# Designing a minibinder for a carrier domain from Octadecabacter arcticus

A methionine, flanked by phenylalanines and bordered by acidic side chains, lay at the center of the binding site on this carrier domain-containing protein from Octadecabacter arcticus. The binder was a three-helix protein of 92 residues. All structures and outcomes described here were predicted by computer, and none was measured.

Target sequence: MVRRFGALPSKDRAMKNIQERLVDWFSDQEDISGYDQDALLGLDYFEAELIDSFGIMTLVMHVEKTFEVTLTEDHFQDRRFTSIQGLSEIIKEIQDVL

Starting binder: EEEEESEEERRRRKKMKKMKQLLQFLVRRRRRRRGRRPPEVELTDEEVEQVLEFFEYFRNIAKNPNVNKEEVRRRFEQEFEQFLEDILRRRQ

In silico complex, binder last:
Amino acid sequence: MVRRFGALPSKDRAMKNIQERLVDWFSDQEDISGYDQDALLGLDYFEAELIDSFGIMTLVMHVEKTFEVTLTEDHFQDRRFTSIQGLSEIIKEIQDVL
Amino acid sequence: EEEEESEEERRRRKKMKKMKQLLQFLVRRRRRRRGRRPPEVELTDEEVEQVLEFFEYFRNIAKNPNVNKEEVRRRFEQEFEQFLEDILRRRQ
């Protein structure tokens, strides 16, 4: 059975991979066991105080290193920046242009 | 008379500019969370360097698995708030 090759569009796989890697990073920083998975993906993690200014700075460094992308001021001002789903979309868009 | 910038210096300057932009974002979001409207703050390159110095200090401490990461984050936030207040006092 070749589930990986036959069923999923490559775009959905890449997005899920980015999301999973971000969730892993958050789980290393905070106890997220109390969050439903879909709720976590959509949570504004800065407004909800899941991470703070220190966390945002370390997250940006982690994202740029892990995904080999460059985040810019336009990305920091993007409403999607402070959720895992939204940040994953931003990362994917940058990777697609490369 | 301007010396040619080395590749290392150019990369550091780009990192500094990006970190300045990120810090400005954090300053704007903190204004909203405090429930009052503090004066606008635009950080100088020197002020950005100072924040990055204590950010790196706390980041290195947080690498130790025996350190309470929540305490490191709390201490960073205290330093950042104090730093911003000091800037506002100096500019009056």

The methionine, target M57, met binder L22 and L26 from helix 1, F55 from helix 2 and F76 from helix 3. Around this nonpolar center, binder K18, R29 and R73 formed salt bridges. Each variant below changed binder residues in the best design so far and was compared with it.

## The nonpolar center and its charged rim

K18E/F25L/F55M gave a large predicted loss and could not be placed reliably on the target. Binder K18 had paired with target E64, so glutamate plausibly brought repulsion. The other changes removed aromatic rings, F25 from beside target F76 and F81, and F55 from beside target F54, M57 and M61.

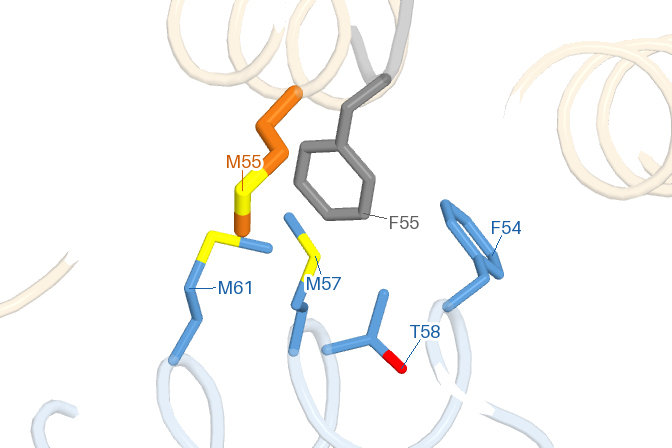
Binder F55M near target F54, M57 and M61, with the old side chain gray, the new one orange and target residues blue. These views use one predicted model apiece and draw its polar contacts as dashes; the description keeps to bonds found in a majority of the models.

Q21R/F25I/R73N was a poorer predicted binder. In helix 3, the short, neutral N73 still reached target F54 but gave up the salt bridges to target E30 and D52. Binder I25 no longer reached target F81, and R21 lost touch with target F76.

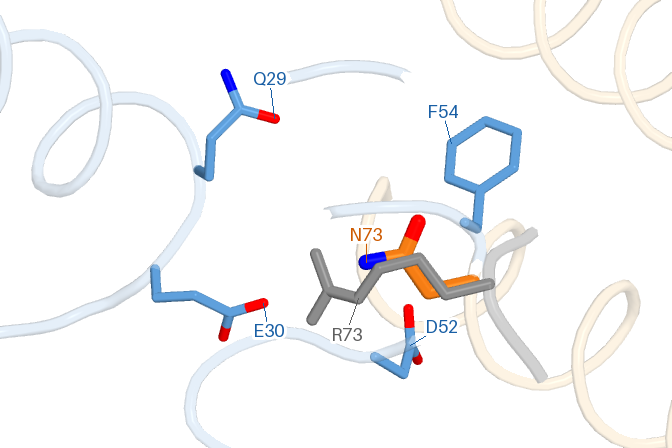
Binder R73N with target E30, D52 and F54.

A large predicted loss followed F25L/L26M/F55H. Binder L25 lost target F81, M26 lost target F46, and H55 traded target M61 for a hydrogen bond to target T58. The new polar contact apparently could not make up for thinner nonpolar packing.

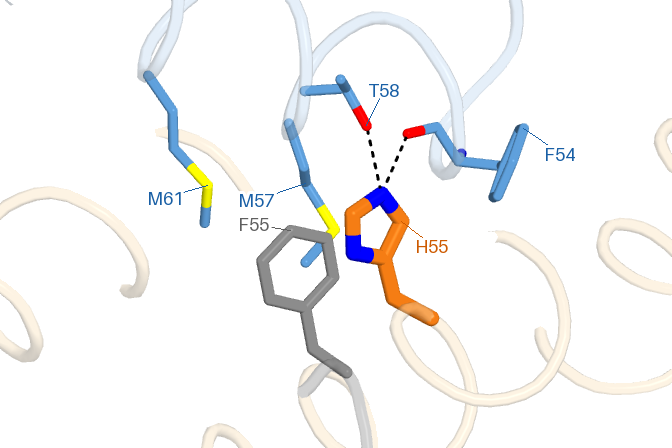
Binder F55H with target F54, M57, T58 and M61.

M19Q/F25Y/R29Y was a much poorer predicted binder, with no dependable bound structure. Binder M19 had only grazed target M57. Tyrosine at 29 could not replace arginine's salt bridges to target D44 and E47, and tyrosine at 25 added a hydroxyl to a nonpolar contact.

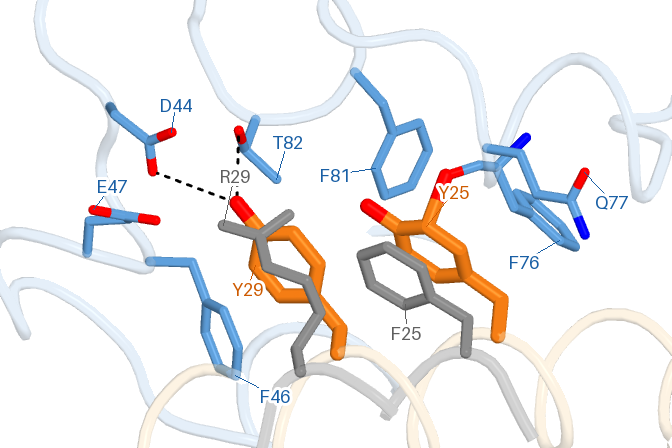
Binder R29Y and F25Y with target D44, E47, F76 and F81.

R32A/R73K/F80S also brought a large predicted loss and an uncertain placement. Binder R32 had no regular partner on the target. Lysine at 73 kept the charge but offered fewer hydrogen-bond donors, while serine at 80 removed a ring that had rested against target S53.

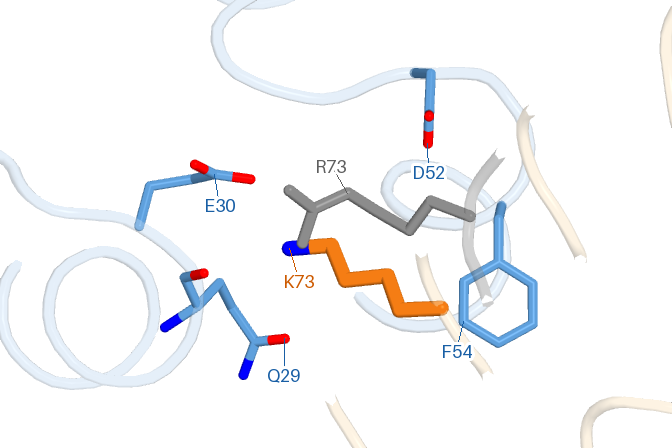
Binder R73K near target E30, D52 and F54, with the variant laid onto the earlier design's pose.

For L22M/F55Y/F80Y, the predicted loss was large and the binding mode unresolved. Binder L22 had nestled against target M57, V60 and F76. A more flexible chain there, or hydroxyls on the rings at 55 and 80, may have disturbed the fit.

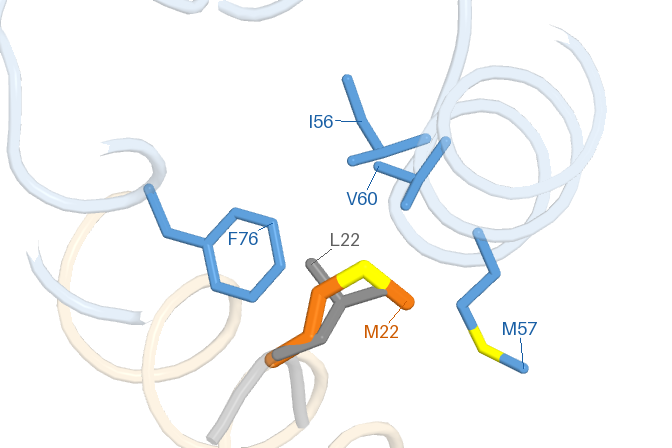
Binder L22M with target M57, V60 and F76.

K18Y/F55G/R73L made a far poorer predicted binder that found no convincing position. It removed the charges facing target E64, E30 and D52. Glycine also stripped binder helix 2 of a central side chain and may have destabilized it.

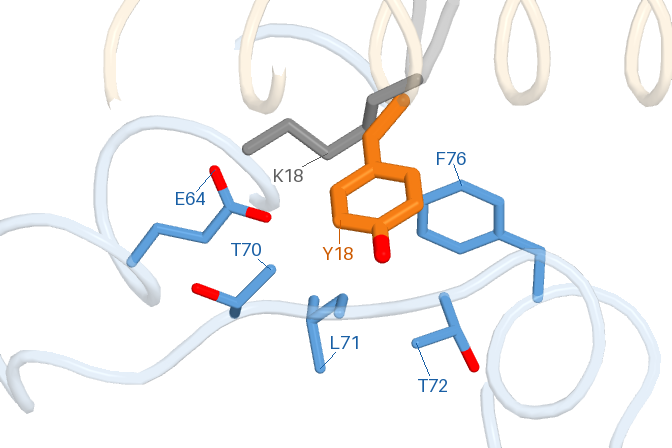
Binder K18Y with target E64, L71 and F76.

K18Y/L22Y/R28Y produced another large predicted loss without a trustworthy complex. Binder R28 had merely brushed target Q77, so likelier causes were the missing charge at binder 18 and crowding at 22.

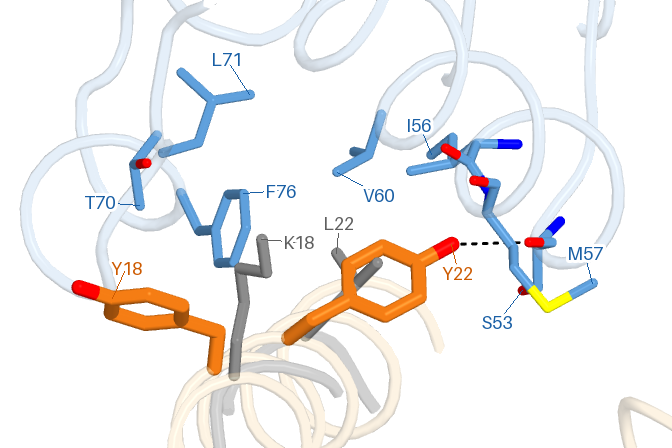
Binder L22Y and K18Y with target M57, V60 and F76.

## The surface from target F46 to Q77

L26F/R29K/F83L gave a predicted gain and became the best design so far. Binder F26 met the same target residues as leucine had (F46, S53, I56 and M57), perhaps filling the space more completely. Binder K29 stayed against target F46 but lacked arginine's salt bridges in this model, and position 83 remained off the interface. Nearby, binder F25 reached target F46, and binder R28 hydrogen-bonded to target Q77. No change was tested alone.

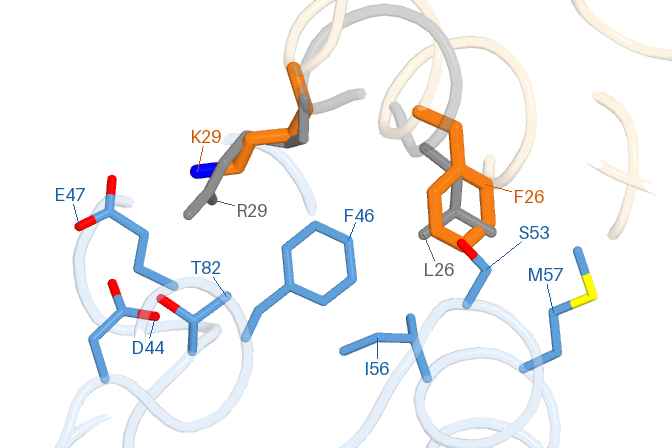
Binder L26F and R29K with target F46, E47, S53, I56 and M57.

With these changes carried forward, R28K/R59D/F80L was a much poorer predicted binder. Binder K28 kept the bond to target Q77, but D59 lost target M61 and lay against target F54, bringing a negative charge toward an acidic protein. Binder L80 lost target M57 and scarcely reached S53.

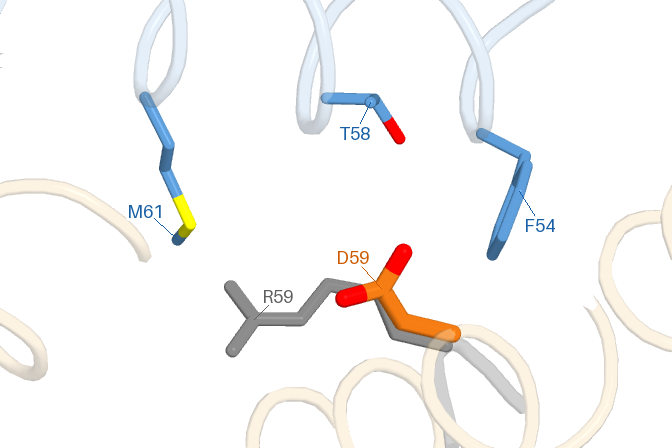
Binder R59D with target F54, T58 and M61.

Q21G/Q24K/F80L left predicted binding about the same and was not kept. Binder K24 gained a salt bridge to target E73, while G21 and L80 made only faint contact. F80L was tolerated in this company, which cast suspicion on R59D in the previous variant.

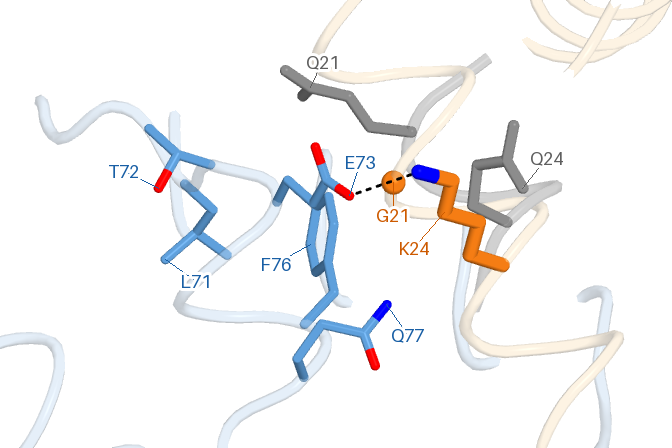
Binder Q21G and Q24K with target E73, F76 and Q77.

Q21G/R32I/V51F was a better predicted binder and became the best design so far. Binder Q21 had leaned on target E73 and F76, whereas G21 hydrogen-bonded through its backbone to target Q77, suggesting a closer approach. Binder I32 and F51 made no lasting target contact, although binder F58 now met target M57. Since Q21G had also appeared in a neutral variant, it could not take sole credit.

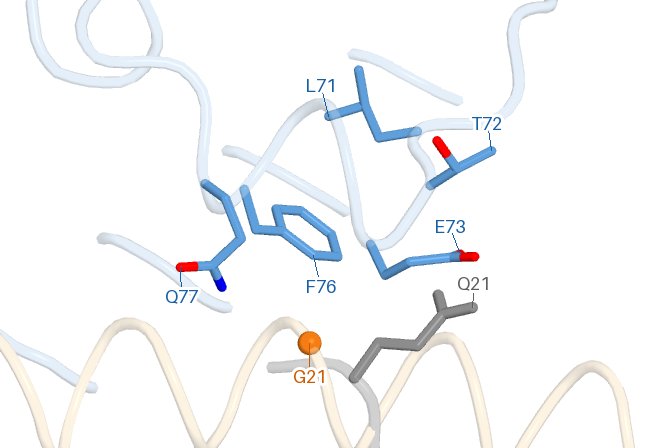
Binder Q21G with target E73, F76 and Q77.

## The edge around target E64 and M61

On this new background, K18L/K63R/E77N caused a large predicted loss. Binder L18 still touched target F76 but could not pair with E64, and R63 lost a marginal contact with target M61. Binder N77 replaced a like-charge approach to target D52 with a hydrogen bond, but forfeited the bonds to the backbone of target S53 and F54.

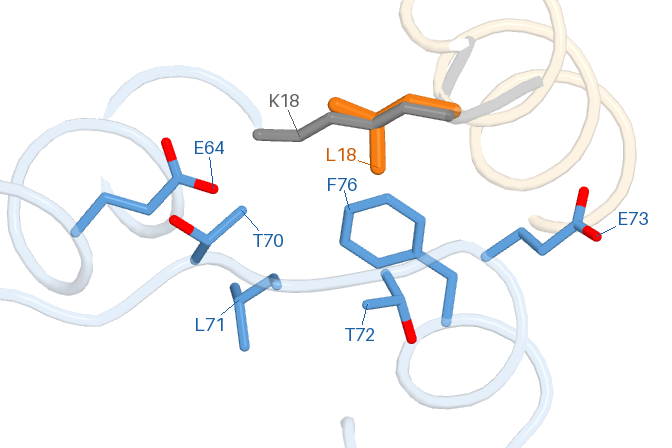
Binder K18L with target E64 and F76.

K18I/G21Y/F58M was a far poorer predicted binder. Binder I18 lay against target V60, E64 and F76 without a salt bridge. Binder Y21 covered target T72, E73 and F76, but the backbone bond to Q77 vanished, and binder M58 lost target M57. Added bulk apparently did not compensate for the lost polar bonds.

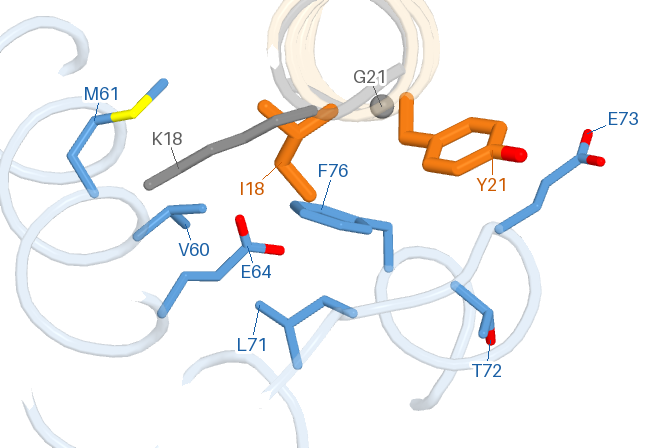
Binder K18I and G21Y near target V60, E64, E73 and F76, with the old binder laid onto the new pose.

E42N/I61L/A62I made no clear predicted difference and was set aside. Binder positions 42 and 61 stayed clear of the target. In helix 2, I62 made fuller contact than alanine, reaching target F54 and M61, without evident benefit.

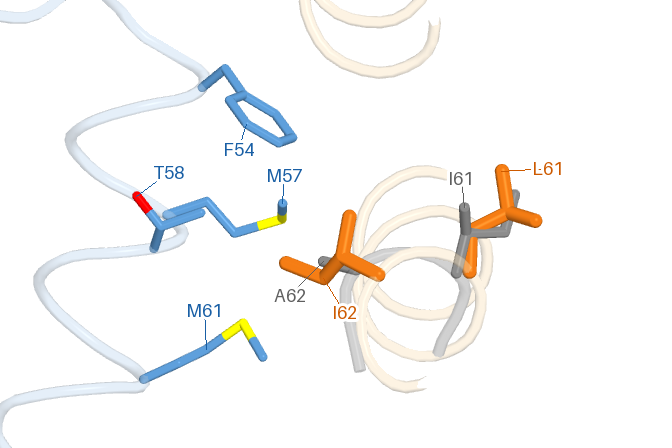
Binder A62I and I61L with target F54, M57 and M61.

Predicted binding also held steady with R28L/K29Q/K63L, which was not adopted. Binder L28 lost the hydrogen bond to target Q77. Binder Q29 kept target F46 but lost the salt bridge to E47 that lysine made in the best design so far. Either those bonds mattered little, or binder L63 offset them by settling against target M61.

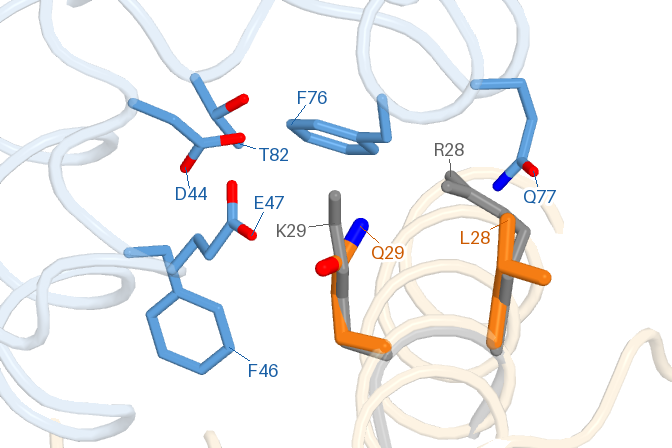
Binder K29Q and R28L with target F46, E47 and Q77.

## The interface as a whole

The best design overall carried Q21G/L26F/R29K/R32I/V51F/F83L. It was a far better predicted binder than the start, with a confidently modelled interface.

Final binder: EEEEESEEERRRRKKMKKMKGLLQFFVRKRRIRRGRRPPEVELTDEEVEQFLEFFEYFRNIAKNPNVNKEEVRRRFEQEFEQLLEDILRRRQ

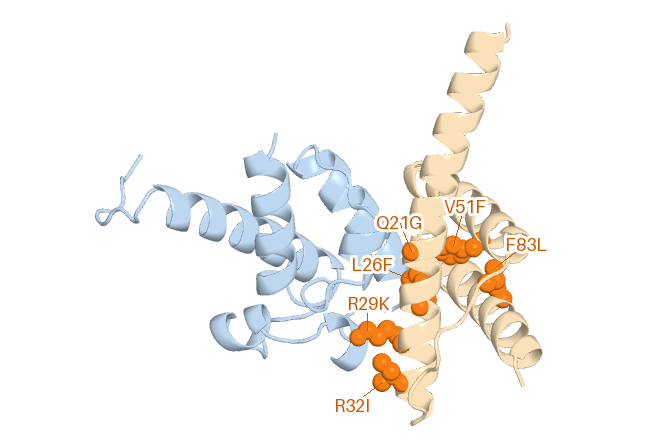
The final complex, with the target pale blue, the binder pale orange and side chains that differ from the start as orange spheres.

Because changes came in groups, the preferences at single positions are inferences. The predictions favored an aromatic core: binder F25 and F26 against target F46 and I56, and binder F55, F58 and F76 around target M57, with binder L22 against target F76. Every variant that replaced binder F25 or F55 was a predicted loss.

At the rim, the predictions favored binder K18 opposite target E64 and binder R73 opposite target D52, and no variant replacing either held its ground. They also favored keeping binder E77 bonded to the backbone of target S53 and F54, despite the neighboring acid. Glycine suited binder 21, while binder 28, 29, 62 and 63 appeared more forgiving.

The changes to avoid, on these predictions, were those that shrank the central rings or made them polar, removed the positive charge at binder 18 or 73, put an acid at 59, or placed tyrosine at 21 or 22.